Biochemist: The surface this minibinder covers is a mostly helical face of a DUF86 domain-containing protein from Oligella, mixing hydrophobic and charged side chains.

The target reads: MSKFDLYEQIEHIKEYAEAILKDTDDIQEEEFRSNRLLQRSLTLDIITLGEIAAVISLKFPDFVKNNKTLPWKDMAAMRHKMVHGYYTIDLAIVWDTVKQDIPRVLESIPQLRKDVIYFNERNLDENLER

The starting binder reads: SRSFREIRRELFERAAEILEKAAEKAAEAEDEEEADEIFVEVIQKIFEIVEEALAEAESKGFSDEELDELYEIYLEFLRRLHKLVREIIKAFAQ

Predicted structure:
């Protein structure tokens, strides 16, 4: 029995977002652009967030359809935006994502947890508990 | 036609083999250029085999639970890939 749990995946999103911000604390763009380890680590972390969002979107389309707490479609597309032509990582997109988007993802987690609870309660009421 | 168990087994075996070969190459890599090649190759291969498995499973109409198992394998190999990439980069970061 698969246990793909929406609430658990939200916690994974939180963990990756926290790691990205921790790794970039006090880092300027010039340092990021000269640090290959950081570039690849952040790229993979952001891609992982995007793939979690993609899987959530595939598994729970009803939840995602009306949820505006996160930009699910934009997150799910992130891998395709960041990695093109086999060898090209768009560092500007990576850095912009870290500075613009990741803090908003993390700030959204408390509301997202409530959204998930509400979604689960509505589905339970509809299907009868007994 | 292939069963869900065959698709799941093949996905797991192919992904594990890709990571194992990448780890072996990383242990023997002599410079950053070789490390970059390993990074690109591993990422590309993992995404390709997972997308193939998910597309086949979807076209065959497998159950939501069966698709969930494939999704969990995918996310697990992303985690393993993350670990391998950090190890490769550490080997050349001094």
């Amino acid at each position: 029995m698969s246990k793909f749990d929406l609430y658990e995946q939200i916690e994974h999103i939180k963990e990756y977002a926290e790691a990205i911000l921790k790794d970039t604390d006090d880092i300027q763009e010039e340092e990021f652009r000269s640090n290959r380890l950081l570039q690849r680590s952040l790229t993979l972390d952001i891609i992982t967030l995007g793939e979690i969002a993609a899987v959530i979107s595939l598994k729970f389309p009803d939840f995602v359809k009306n949820n505006k707490t996160l930009p699910w479609k934009d997150m799910a597309a992130m891998r395709h935006k960041m990695v093109h032509g086999y060898y090209t990582i768009d560092l500007a997109i990576v850095w912009d994502t870290v500075k613009q988007d990741i803090p908003r993802v993390l700030e959204s987690i408390p509301q997202l947890r409530k959204d998930v609870i509400y979604f689960n309660e509505r589905n339970l009421d509809e299907n009868l508990e007994r | 036609s292939r069963s869900f168990r065959e698709i799941r087994r093949e996905l797991f075996e192919r992904a594990a083999e890709i990571l194992e070969k990448a780890a072996e190459k990383a242990a023997e890599a002599e410079d950053e250029e070789e490390a970059d090649e390993i990074f690109v190759e591993v990422i590309q291969k993992i995404f390709e085999i997972v997308e193939e498995a998910l597309a086949e499973a979807e076209s065959k109409g497998f159950s939501d639970e069966e698709l969930d198992e494939l999704y969990e394998i995918y996310l697990e190999f992303l985690r393993r890939l993350h670990k391998l990439v950090r190890e490769i980069i550490k080997a050349f970061a001094q």

Structural biologist: The binder meets that face with its second and third helices. Every structure and binding effect here is computed rather than measured.

Biochemist: Say we engineer E32N and V40N into the binder. Gain, loss, or no real change?

Structural biologist: A predicted loss. In the starting helix 2, V40 rests against target Y87 and E32 grazes target R36. The variant has no reliable pose, so the cause is unclear, and we stay with the start.

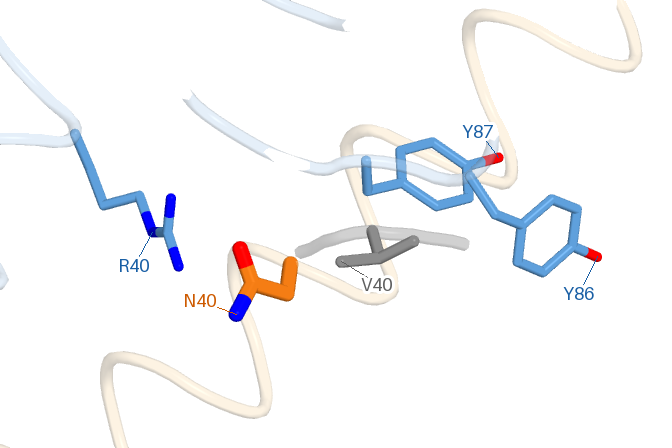
V40N near target R40, Y86 and Y87, with the old side chain gray, the new one orange and target residues blue. Only one of the repeated predictions is pictured each time, with dashes for its possible hydrogen bonds; the text goes by what most predictions agree on, which may be fewer bonds.

Biochemist: Which direction does binding move with I89M?

Structural biologist: Upward, in the prediction. On helix 3, I89 touches only target L37, whereas methionine also reaches L38 and S41, probably because it is longer and more flexible. Elsewhere the binder gains contacts with target F4 and T48 and loses some with L44. M89 carries forward.

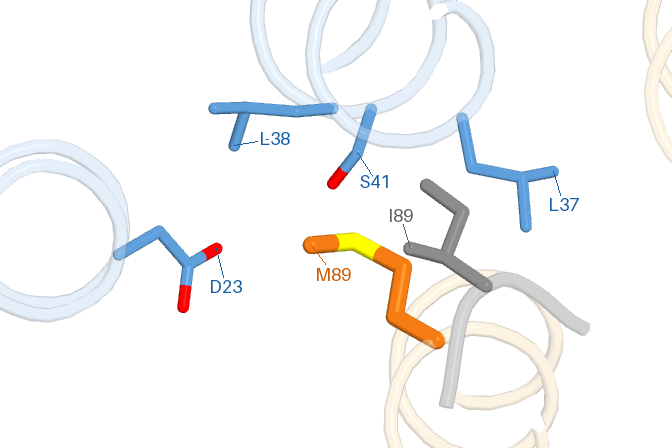
I89M with target D23, L37, L38 and S41, the old binder overlaid on the new pose.

Biochemist: Characterise the effect of Y71F, R79Y and R86V together.

Structural biologist: Very unfavourable for predicted binding, with no dependable pose. Beforehand, Y71 lies against target V55, L58 and K59, R79 hydrogen-bonds to target H12 and Y16, and R86 forms a salt bridge with target D23. Losing polar links may matter, but no change is isolated.

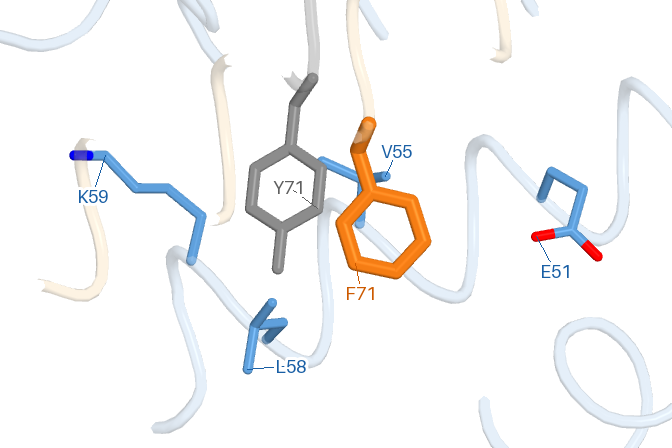
Y71F beside target E51, V55, L58 and K59.

Biochemist: Would you keep a variant with L67K and Y71M, or drop it?

Structural biologist: Keep it; modelled binding improves. M71 retains only target V55 among the tyrosine's partners, and binder position 67 has no stable contact either way. The contacts don't explain the gain, but both changes join the best design so far.

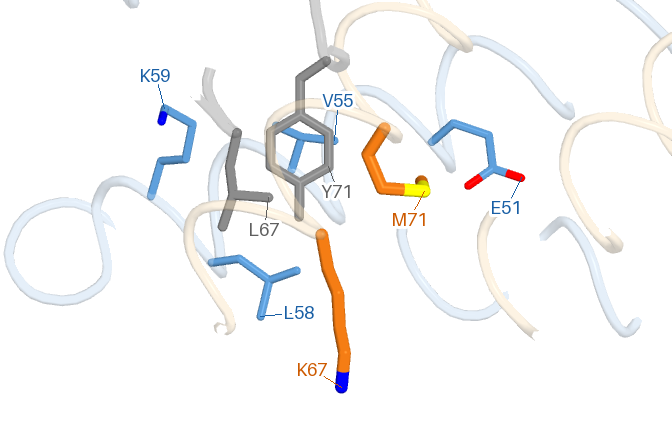
Y71M and L67K with target E51, V55, L58 and K59.

Biochemist: Does E33A represent an improvement?

Structural biologist: No; predicted binding is neither better nor worse. Neither side chain holds on to the target here, which fits the flat result. E33 stays.

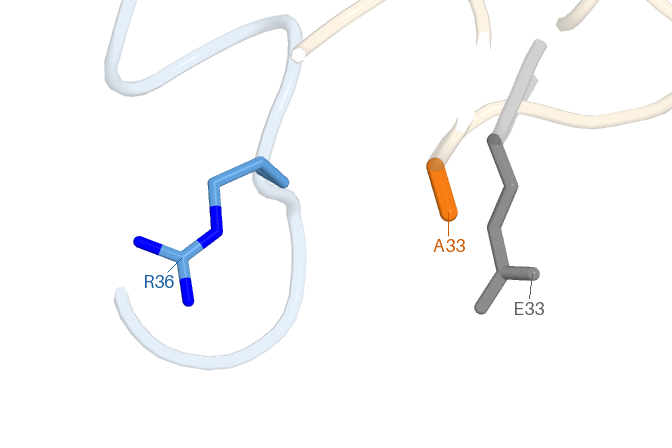
E33A near target R36.

Biochemist: Say the next step introduces F39I and I43T. Gain, loss, or no real change?

Structural biologist: A large predicted gain, and both are kept. F39 leans on target L37, while the smaller isoleucine meets target R40. Binder position 43 has no steady partner before or after. Meanwhile, binder V85 and M89 regain contact with target L44 and L37, respectively. Less bulk on helix 2 may let helix 3 settle better, though neither change can take sole credit.

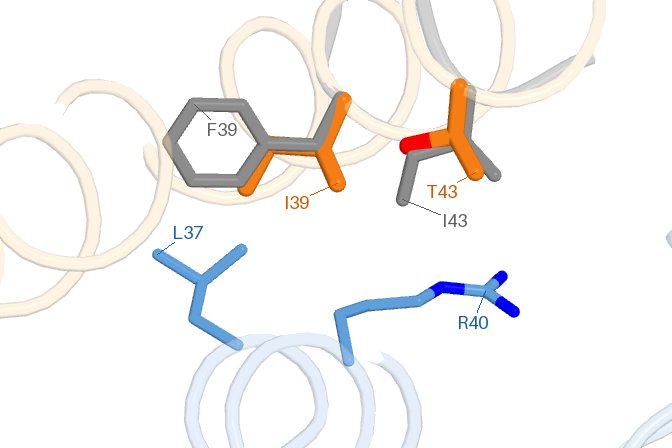
F39I and I43T with target L37 and R40.

Biochemist: Which way does binding move with R79Y?

Structural biologist: Nowhere; the prediction stays about flat. Arginine touches target H12 and forms a salt bridge with E15. Tyrosine instead hydrogen-bonds to E15 and lies against it and target Y16, apparently an even trade. R79 remains.

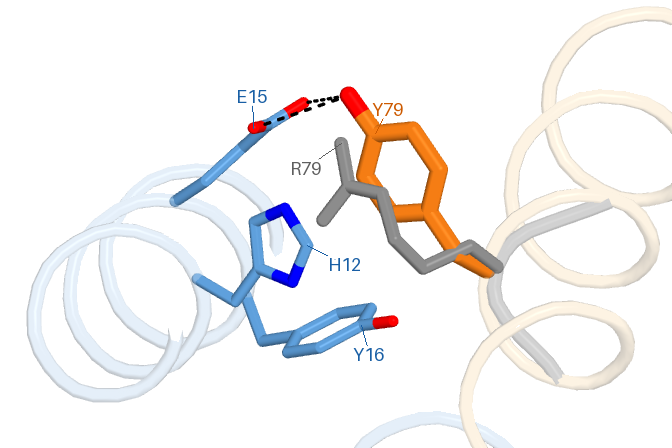
R79Y beside target H12, E15 and Y16.

Biochemist: How would you characterise Y74V, V85L and F92W together?

Structural biologist: Unfavourable: computed binding suffers badly, and no convincing pose emerges. In the best design so far, Y74 hydrogen-bonds to target E51, V85 sits against target S41 and L44, and F92 touches target L37. The lost hydroxyl or the added bulk could be responsible.

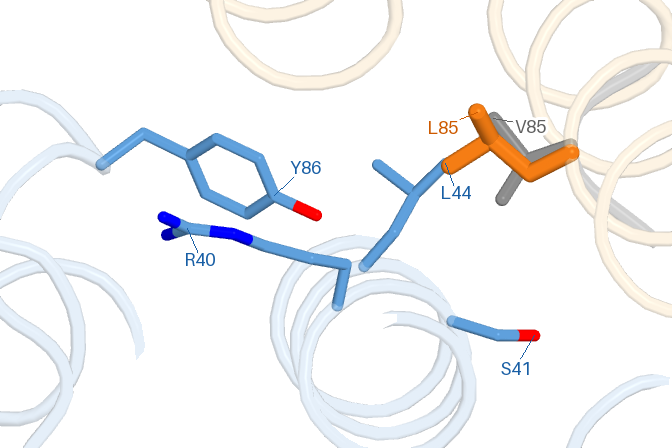
V85L among target R40, S41, L44 and Y86.

Biochemist: Would you keep or drop E32P, D36Q and V40G?

Structural biologist: Keep them; binding is expected to improve. D36 forms salt bridges with target R36 and R40, whereas Q36 hydrogen-bonds to R40 and rests on R36 and L37. Binder E33 takes over the salt bridge to R36. P32 preserves contact with target L37, and G40 only brushes target R40 and Y86, where valine pressed against R40. The gain belongs to the set.

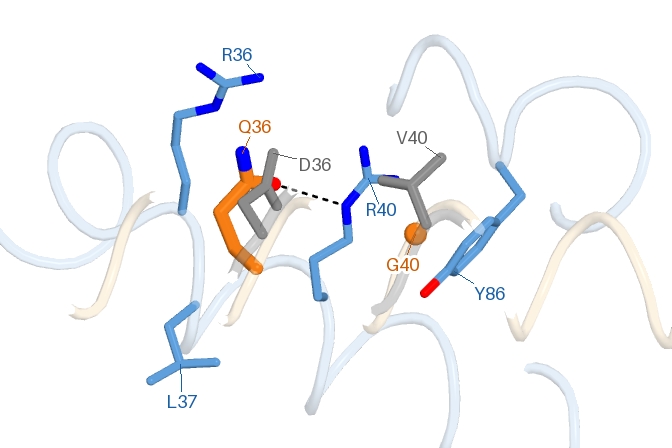
D36Q and V40G with target R36, L37, R40 and Y86.

Biochemist: Is V85W an improvement?

Structural biologist: No, a large predicted regression. Valine fits against target S41, and tryptophan leaves no trustworthy pose. There is probably too little room for its double ring.

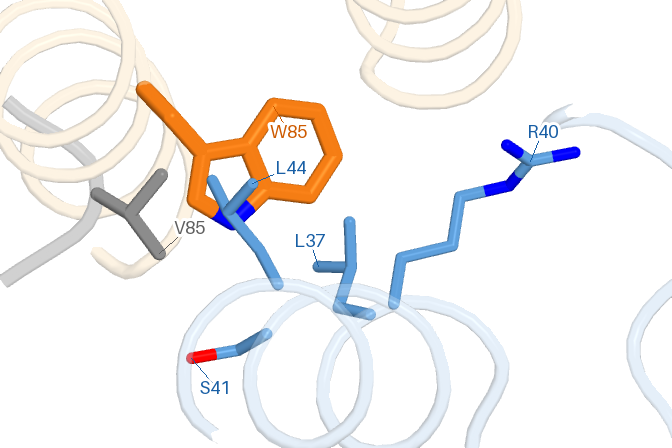
V85W among target L37, R40, S41 and L44.

Biochemist: Suppose we build in L78V. Gain, loss, or no real change?

Structural biologist: A large loss in the model, with the binder no longer reliably placed. Leucine reaches target T48 and E51. Valine is shorter and less suited to a helix, so it may weaken both that packing and helix 3.

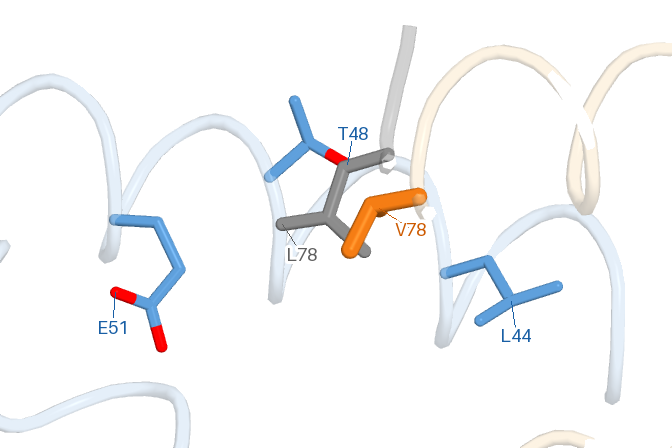
L78V beside target L44, T48 and E51.

Biochemist: Which direction does binding take with E33A, M71V and R86T?

Structural biologist: Sharply downward, as computed. A33 loses the salt bridge to target R36, T86 loses the one to target D23, and V71 still touches target V55. Binder R79 also gives up its polar links. E33A is neutral in the earlier step, but E33 has no bridge to lose there. Lost charge pairing is plausible, though not isolated.

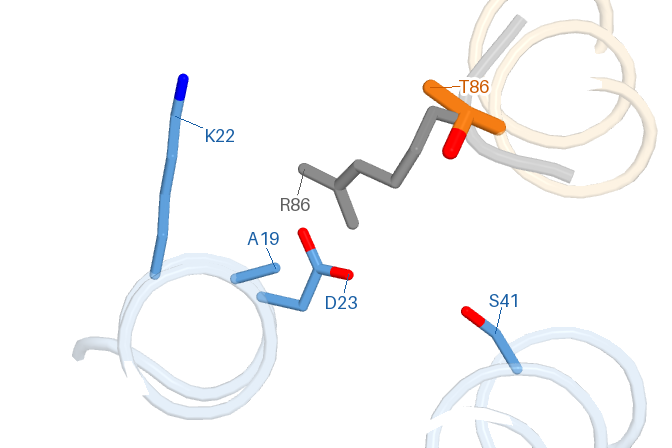
R86T near target A19, K22, D23 and S41.

Biochemist: Characterise the effect of G40Y.

Structural biologist: Neutral: predicted binding is essentially unaltered. Tyrosine lies against target R40, Y86 and Y87, where glycine hardly makes contact, so extra contact need not bring a gain. G40 stays.

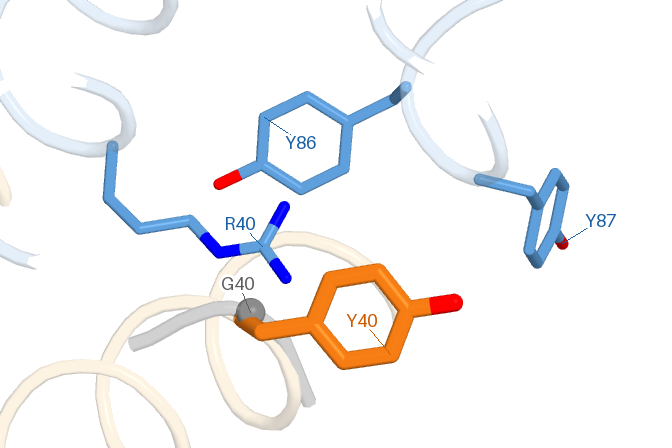
G40Y with target R40, Y86 and Y87.

Biochemist: Would you keep L75Q or drop it?

Structural biologist: Drop it; modelled binding suffers. Leucine nestles among target F4, E51, I52 and V55. Glutamine keeps V55 and hydrogen-bonds to target Q9, but binder Y74 loses its bond to E51. A polar amide seems a poor match for this largely hydrophobic patch.

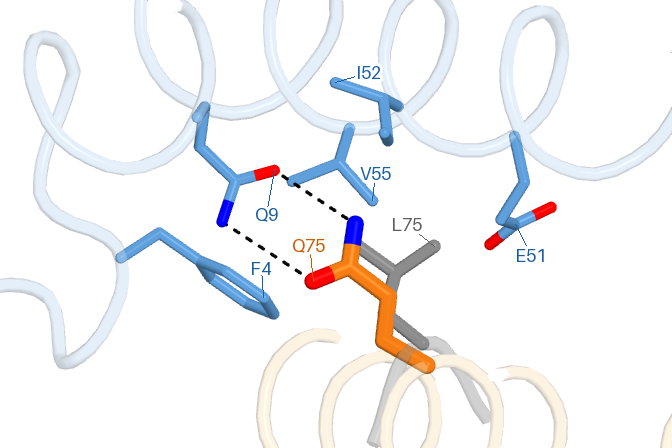
L75Q among target F4, Q9, E51, I52 and V55.

Biochemist: Does Y74K improve binding?

Structural biologist: No; it is predicted to be about the same. Lysine replaces the hydrogen bond to target E51 with a salt bridge and still lies against it, so either partner seems to serve. Y74 is retained.

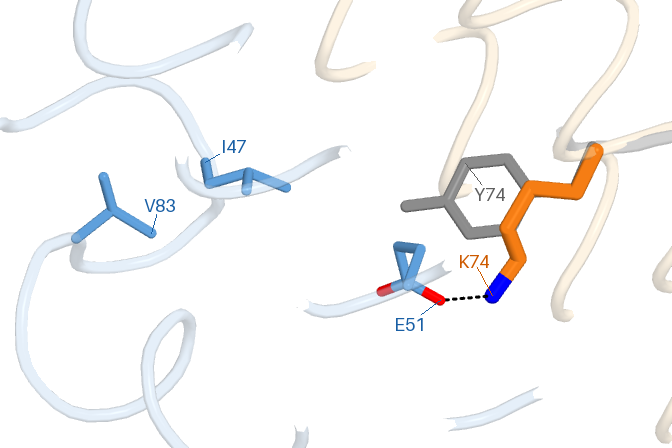
Y74K near target I47, E51 and V83.

Biochemist: Say we put in Y74L and H82G. Gain, loss, or no real change?

Structural biologist: A large predicted loss. L74 touches target E51 but cannot hydrogen-bond to it. G82 gives up histidine's contact with target Y16 and its hydrogen bond to target D45, and may loosen the helix. Either change could contribute.

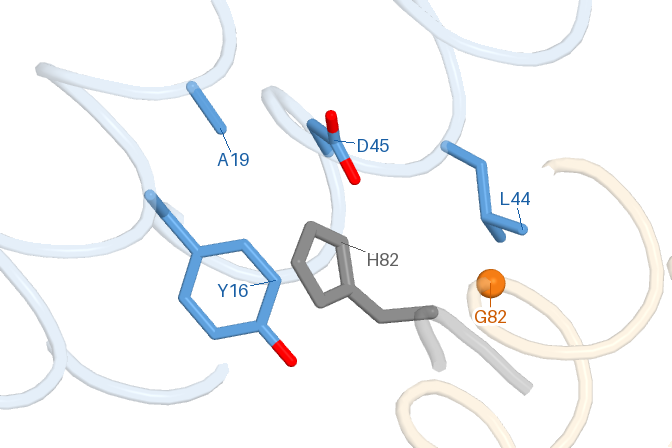
H82G beside target Y16, A19, L44 and D45.

Biochemist: Which design comes out best overall?

Structural biologist: The one carrying E32P, D36Q, F39I, V40G, I43T, L67K, Y71M and I89M. Its predicted binding is far better than the start's, with a confidently modelled interface.

Its sequence is: SRSFREIRRELFERAAEILEKAAEKAAEAEDPEEAQEIIGEVTQKIFEIVEEALAEAESKGFSDEEKDELMEIYLEFLRRLHKLVREIMKAFAQ

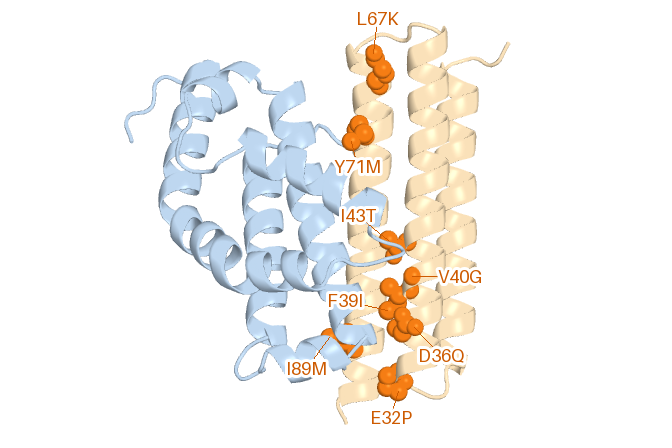
The whole final complex, target pale blue and binder pale orange, with side chains that differ from the start as orange spheres.

Biochemist: So what does this target want from a binder?

Structural biologist: The predictions favour well-sized hydrophobic side chains along helix 3: leucine at 75 for target F4, I52 and V55, leucine at 78 for target T48, compact valine at 85 for target S41, and methionine at 89 for target L37 and L38. They also favour partners for the target's acids: tyrosine or lysine at 74 for E51, and arginine or tyrosine at 79 for E15. Binder H82 and R86 pair with target D45 and D23, though their importance rests on combined changes.

On helix 2, the favoured design has E33, Q36 and I39 facing target R36 and R40. Its T43 hydrogen-bonds to target Y86, and its F47 covers target I47, V83 and Y86. The predictions argue against a polar amide at 75, a shorter branch at 78, a bulky ring at 85, and stripping several polar contacts at once.